# Designing a minibinder for an anti-sigma factor antagonist

The target is an anti-sigma factor antagonist from Eubacteriales, or possibly one domain of it.

Target sequence: MELKKEQEGNKLIVSVSGRLDTNAAPIMMKELEELLVDPVKEFELDMGACDYVASSGLRAILWAQKKMNGLGGSMVVKNVIGDVMEVFEMTGFADILTFA

Starting binder, 93 residues: GLSMSLEELRKRLEEEFSHIDDEDIEVEIMLVLGKYKILASQKKIKVIRKKDLWVFYDENGNELFDIPPKYAPAVIKILREQGVEITVEDEKQ

Backbone model:
Amino acid sequence: MELKKEQEGNKLIVSVSGRLDTNAAPIMMKELEELLVDPVKEFELDMGACDYVASSGLRAILWAQKKMNGLGGSMVVKNVIGDVMEVFEMTGFADILTFA
Amino acid sequence: GLSMSLEELRKRLEEEFSHIDDEDIEVEIMLVLGKYKILASQKKIKVIRKKDLWVFYDENGNELFDIPPKYAPAVIKILREQGVEITVEDEKQ
Repeated sequence: MELKKEQEGNKLIVSVSGRLDTNAAPIMMKELEELLVDPVKEFELDMGACDYVASSGLRAILWAQKKMNGLGGSMVVKNVIGDVMEVFEMTGFADILTFA
Repeated sequence: GLSMSLEELRKRLEEEFSHIDDEDIEVEIMLVLGKYKILASQKKIKVIRKKDLWVFYDENGNELFDIPPKYAPAVIKILREQGVEITVEDEKQ
């Protein structure tokens, strides 16, 4: 798994490549804990190159949504591909998160 | 077949988890429901017990699912009832 991070002003983009598995999810969680702070108000999680998400990855994504709510900002999960989107839909996370 | 519906599975998980004191129990139920079709379709699953998570792998070593230890025994029990062969091992040090 590889994370690419880009921040411009109050907008943060994080791109996940590969598998967001049980080894990768804690790494992403730690990165997001450091990044999702003021002045960030717009967080985009680009999953266009992510072909697997562990339950621990889903927990980290839900944490990020709650964190952005606390900052008074917004979060969007972008470019989710077929099998991963099915996971979001079947778990009910599609009703909690915003997708683009 | 005779496989459990998602509504039946939810009720079964609620019963199995009824004694667990955890604020995130509904999230864990949602995660099991979302992965159940893939898990129940396997002939064999290997479960590796790690400190914070039990991780479920297919026959080819691909990760399928993960869940905190306190929820894992009930999921294993249900999958075995569905005919899935499950082996449980500890993570190597």

The target's site combines a largely nonpolar patch (L58, L62, M90, T91, G92, F93, I96) with a polar region (D21, T22, N23, Y52, S55, S56) and the positively charged R59. All structures and binding outcomes here are computational predictions, and none has been measured.

Each step mutates the parent, meaning the best binder so far.

## The binder's second helix and its strands

Q: Step 1 is E63L+L64K. Binder loop residue E63 hydrogen-bonds to target T22 and Y52, close to acidic D21, while strand residue L64 grazes Y52. What happens?

A: Predicted binding is much weaker, and the parent stays. The variant cannot be placed reliably on the target, perhaps because leucine cannot make glutamate's side-chain hydrogen bonds.

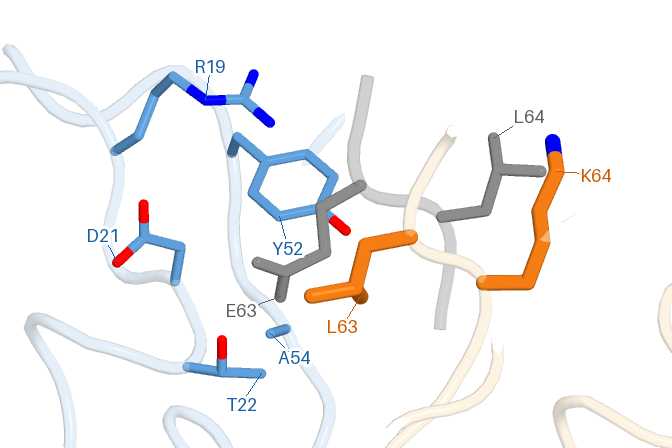
E63L+L64K near target D21, T22 and Y52, with old side chains gray, new ones orange and target residues blue. Dashes in these pictures mark polar contacts in a single prediction; the text follows the consensus of the predictions, so the two can differ.

Q: Step 2, L53V+P68L, changes a strand residue resting on target T22 and a loop proline against target R59. How does it fare?

A: It underperforms in silico and is dropped. L68 still meets R59, but V53 loses T22, suggesting that valine is too short there.

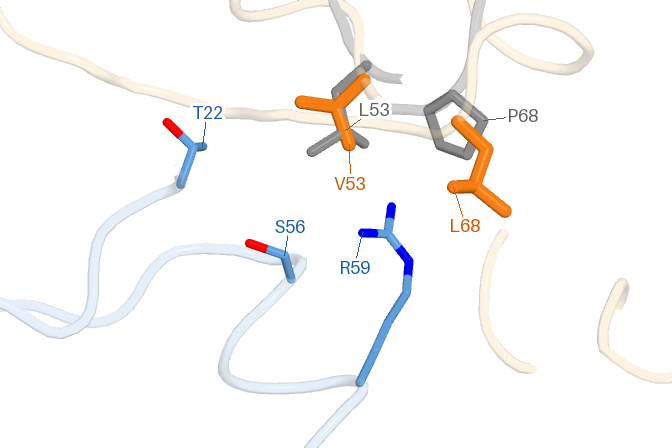
L53V+P68L beside target T22, S56 and R59.

Q: Step 3 is E28K+K37L+E63D. In the helix, E28 forms a salt bridge with target R59 and K37 has no steady partner; E63 bonds to target T22 and Y52. What follows?

A: Computed binding goes down sharply, so the parent stands. No dependable complex emerges. K28 may repel R59, and the shorter D63 may miss its partners.

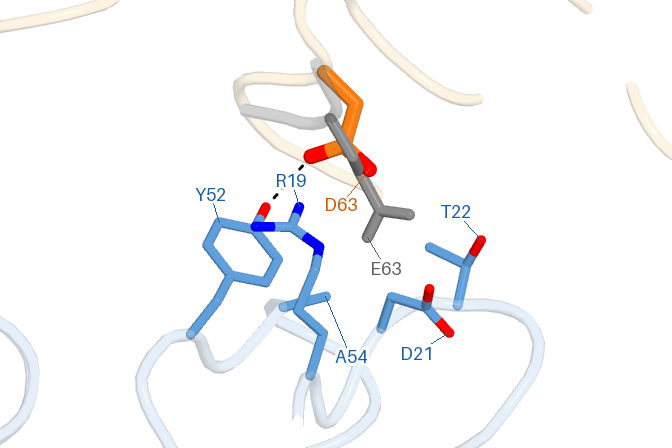
E63D near target D21, T22 and Y52.

Q: Step 4 is M30L+V55P+F65R. Helix residue M30 lies against target T91, G92 and F93. On the strands, V55 meets target T22 and F65 brushes target Y52 and S55. What is the effect?

A: The set is expected to hurt badly and is discarded. Its placement is uncertain. Proline may disrupt the strand, though any of these mutations could be responsible.

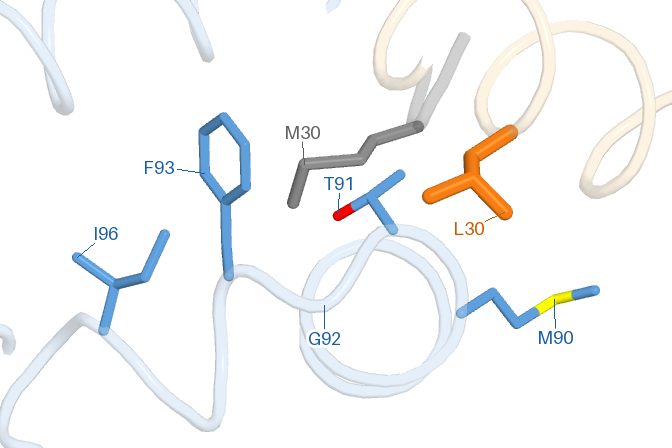
M30L beside target T91, G92 and F93.

Q: Step 5, E28D+L31T, alters the salt bridge to target R59 and a helix leucine nestled among target S55, L58, R59 and F93. How does it compare?

A: Predicted binding is greatly reduced, and the parent remains. The bound arrangement is unresolved, but a smaller, more polar threonine plausibly covers L58 and F93 poorly.

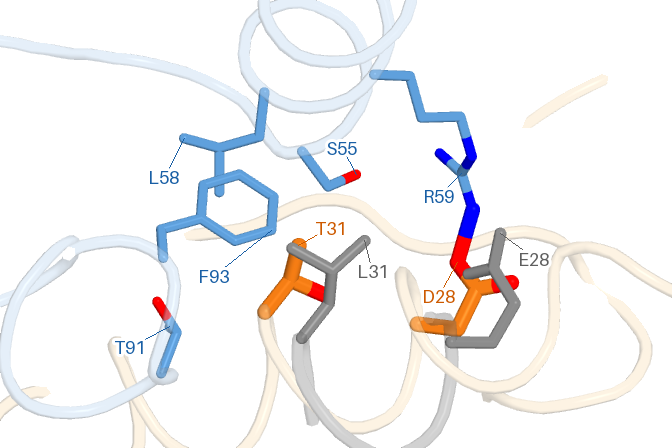
E28D+L31T near target L58, R59 and F93.

Q: Step 6, L31I+K35L, alters that same leucine and a helix lysine lying against target V87. What happens?

A: Predicted binding is much stronger, and this becomes the parent. I31 keeps target L58, R59 and F93, while L35 meets target T91. Binder E28 now also leans on R59, though P68 loses that contact. An uncharged residue at 35 and a reshaped one at 31 may fit the nonpolar patch better, but their contributions cannot be separated.

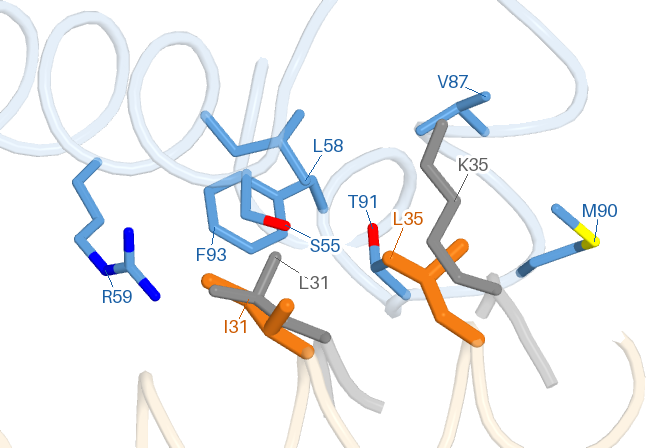
L31I+K35L among target L58, V87, T91 and F93.

## Around target S55, R59 and F93

Q: Step 7 is I31W+V55L+D66Q. I31 sits on the nonpolar patch and V55 on target T22. Strand residue D66 hydrogen-bonds to target T22, S55 and S56 and pairs with R59. What results?

A: The variant underperforms heavily in silico and is set aside. It finds no convincing position. Tryptophan may be too bulky, and glutamine removes a charge facing R59.

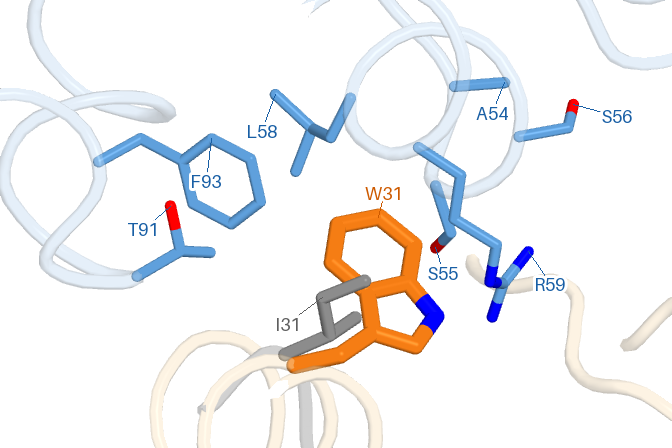
I31W, laid onto the parent's pose, near target S55, L58 and F93.

Q: Step 8, E63F+D66S, replaces two acidic residues that between them bond to target T22, Y52, S55, S56 and R59. How does binding respond?

A: Computed binding drops steeply, leaving the parent in place. The new contacts are uncertain, but losing both carboxylates probably dismantles much of the polar network.

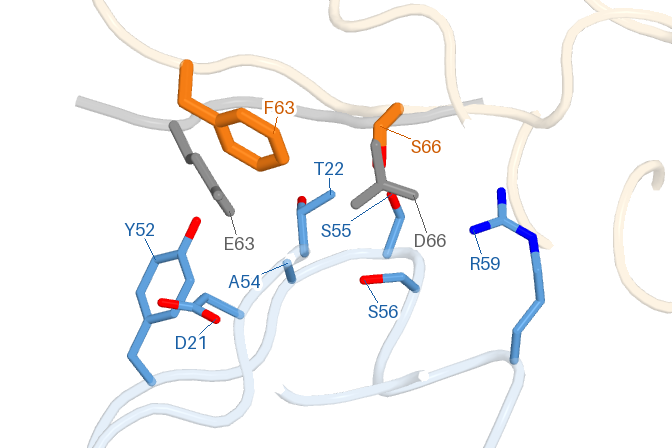
E63F+D66S near target T22, Y52, S56 and R59.

Q: Step 9 is V27L+L35Q, at helix positions touching target L62 and T91, respectively. What changes?

A: Predicted binding is weaker, so neither is kept. L27 adds target R59 and F93, while Q35 has no lasting contact. Losing the nonpolar contact with T91 may outweigh those gains.

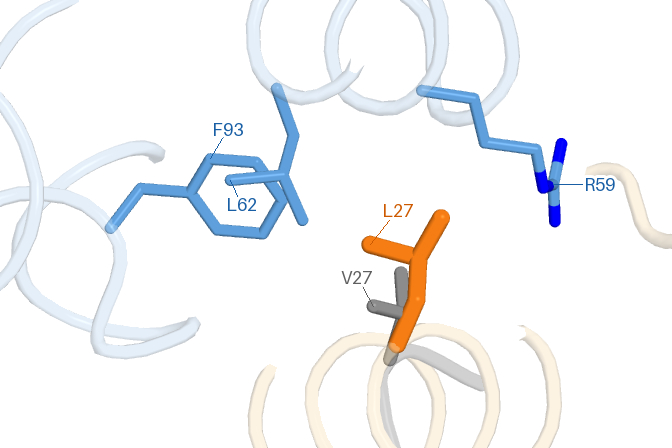
V27L beside target R59, L62 and F93.

Q: Step 10 is I31F+E63K. I31 contacts target L58, R59 and F93, and E63 bonds to target T22 and Y52 near D21. What is the outcome?

A: The pair is expected to hurt greatly and is dropped. The binder shifts: F31 meets target A54, S55 and L58, K63 only grazes target R19, and V27 leaves target L62. Extra bulk and lost hydrogen bonds could both contribute.

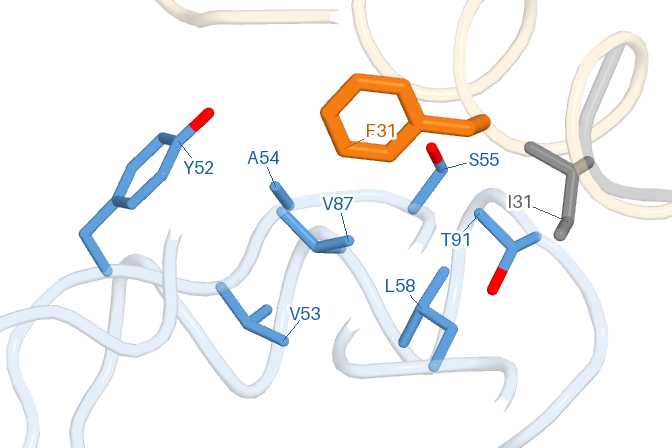
I31F near target A54, S55 and L58.

Q: Step 11, E28K+L35F+D66N, changes two salt-bridge partners of target R59 and the leucine on target T91. How does it fare?

A: Predicted binding is far weaker, and the parent continues. No trustworthy arrangement is found. Reversing one negative charge and neutralizing the other likely leaves R59 poorly matched.

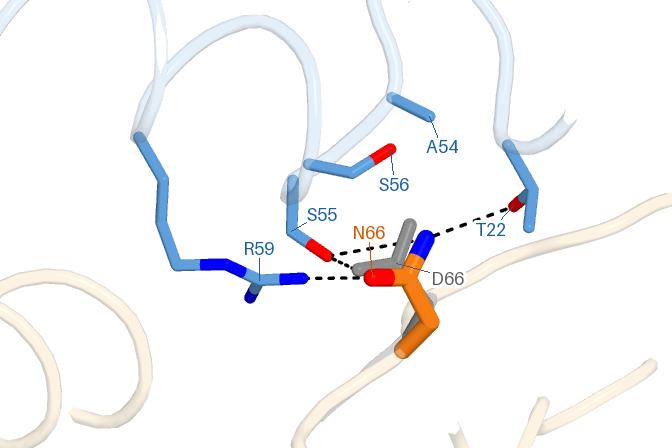
D66N beside target S55, S56 and R59.

Q: Step 12 is V27L+L53Q+I67L. V27 touches target L62. On the strands, L53 now only skims target T22, S56 and R59, and I67 skims R59. What follows?

A: Computed binding goes down a long way, and the set is discarded. L27 adds target F93, while Q53 and L67 remain peripheral. Binder D24 loses its salt bridge to target K66, and I31 loses target L58. As may also happen in step 9, the larger L27 could nudge the helix out of place.

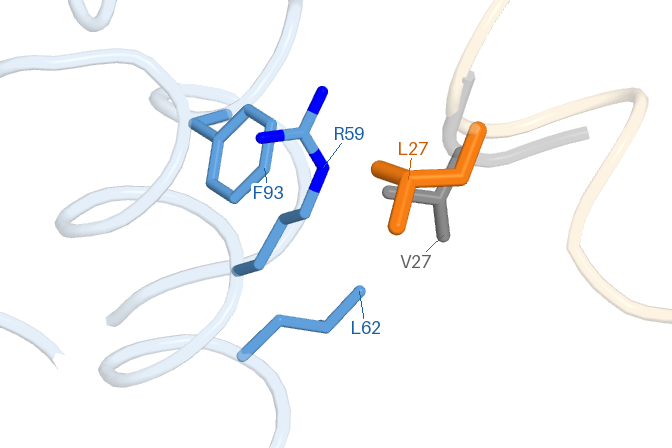
V27L near target R59, L62 and F93.

## The polar region and the periphery

Q: Step 13 is G34A+E63K+I67L. Helix residue G34 lightly contacts target M90 and T91, E63 bonds to target T22 and Y52, and I67 brushes target R59. What happens?

A: Predicted binding is sharply reduced, so the parent holds. The complex is poorly defined. Lysine might seem to suit nearby target D21, but glutamate's hydrogen bonds probably matter more.

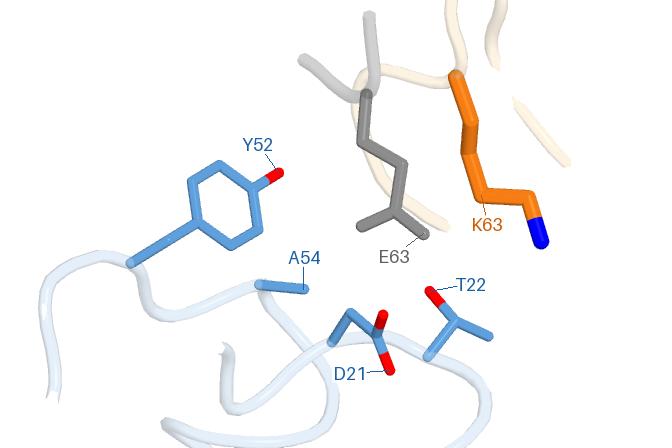
E63K near target D21, T22 and Y52.

Q: Step 14, E28D+D66S, shortens two partners of target R59, the second also bonded to target T22, S55 and S56. How does it compare?

A: It underperforms by a wide margin in silico and is not kept. D28 retains its salt bridge. S66 hydrogen-bonds to S55 and R59 but loses the charge pairing and the bonds to T22 and S56, which may explain the decline.

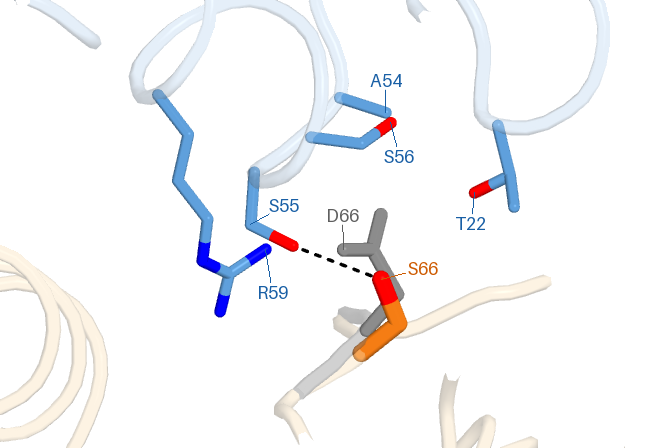
D66S beside target T22, S55, S56 and R59.

Q: Step 15 is L53I+F65Y+Q82H. L53 skims target T22, S56 and R59, F65 grazes target S55, and Q82, in the third helix, has no steady contact. What results?

A: Predicted binding is improved, making this the parent. I53 settles against T22 and I31 gains S55, while Y65 stays marginal and H82 unengaged. Isoleucine's branching may suit the strand and its fit to T22, although it is not tested alone.

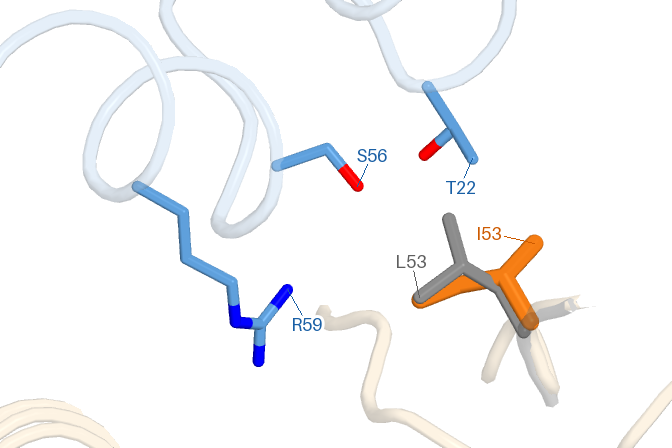
L53I beside target T22, S56 and R59.

Q: Step 16, S5T+K51P, changes two loop residues without steady target contacts. What is the effect?

A: Predicted binding is essentially unchanged, and the parent is retained. Neither new residue engages the target, which probably explains the result, despite small contact losses at binder E63 and D66.

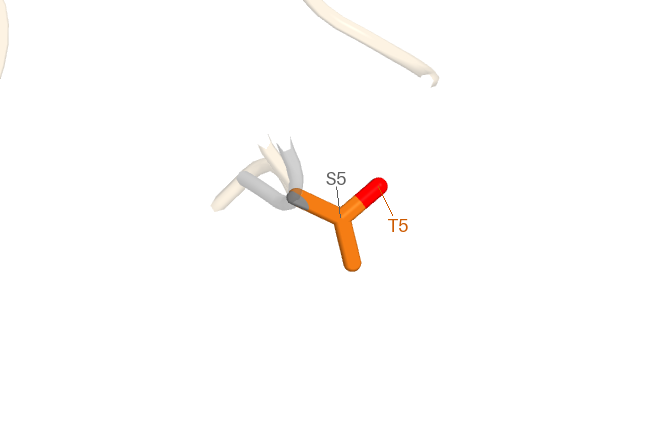
S5T, with no target residue close enough to draw.

## What the target wants from a binder

The best design carries L31I+K35L+L53I+F65Y+Q82H and far outperforms the starting binder in silico, with a confidently predicted interface.

Final sequence: GLSMSLEELRKRLEEEFSHIDDEDIEVEIMIVLGLYKILASQKKIKVIRKKDIWVFYDENGNELYDIPPKYAPAVIKILREHGVEITVEDEKQ

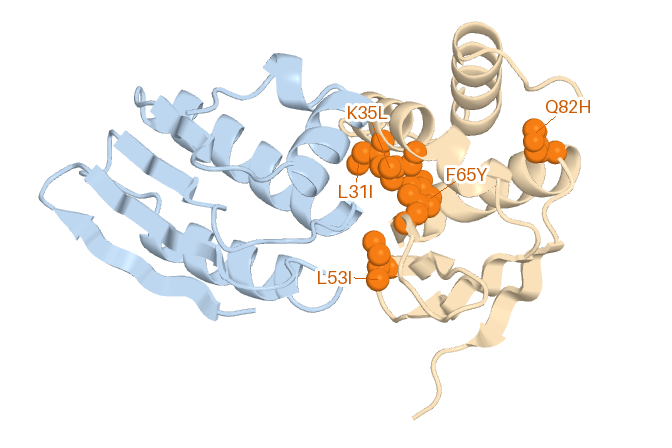
The final complex, with the target pale blue, the binder pale orange and side chains that differ from the start as orange spheres.

The predictions favor medium-sized nonpolar side chains along the binder's helix: V27 against target L62 and F93, M30 against G92, F93 and I96, I31 against L58 and F93, and L35 against T91. On the strands, they favor branched I53 and V55 against target T22, while binder K50 hydrogen-bonds to target N23.

They also favor keeping the binder's acidic network: E28 and D66 pair with target R59, D66 bonds to target T22, S55 and S56, and E63 bonds to target T22 and Y52.

The computed results argue against replacing those acids, putting aromatics or threonine at 31, enlarging 27, placing glutamine at 35 or introducing proline at 55. Because every step combines mutations, these preferences remain inferences.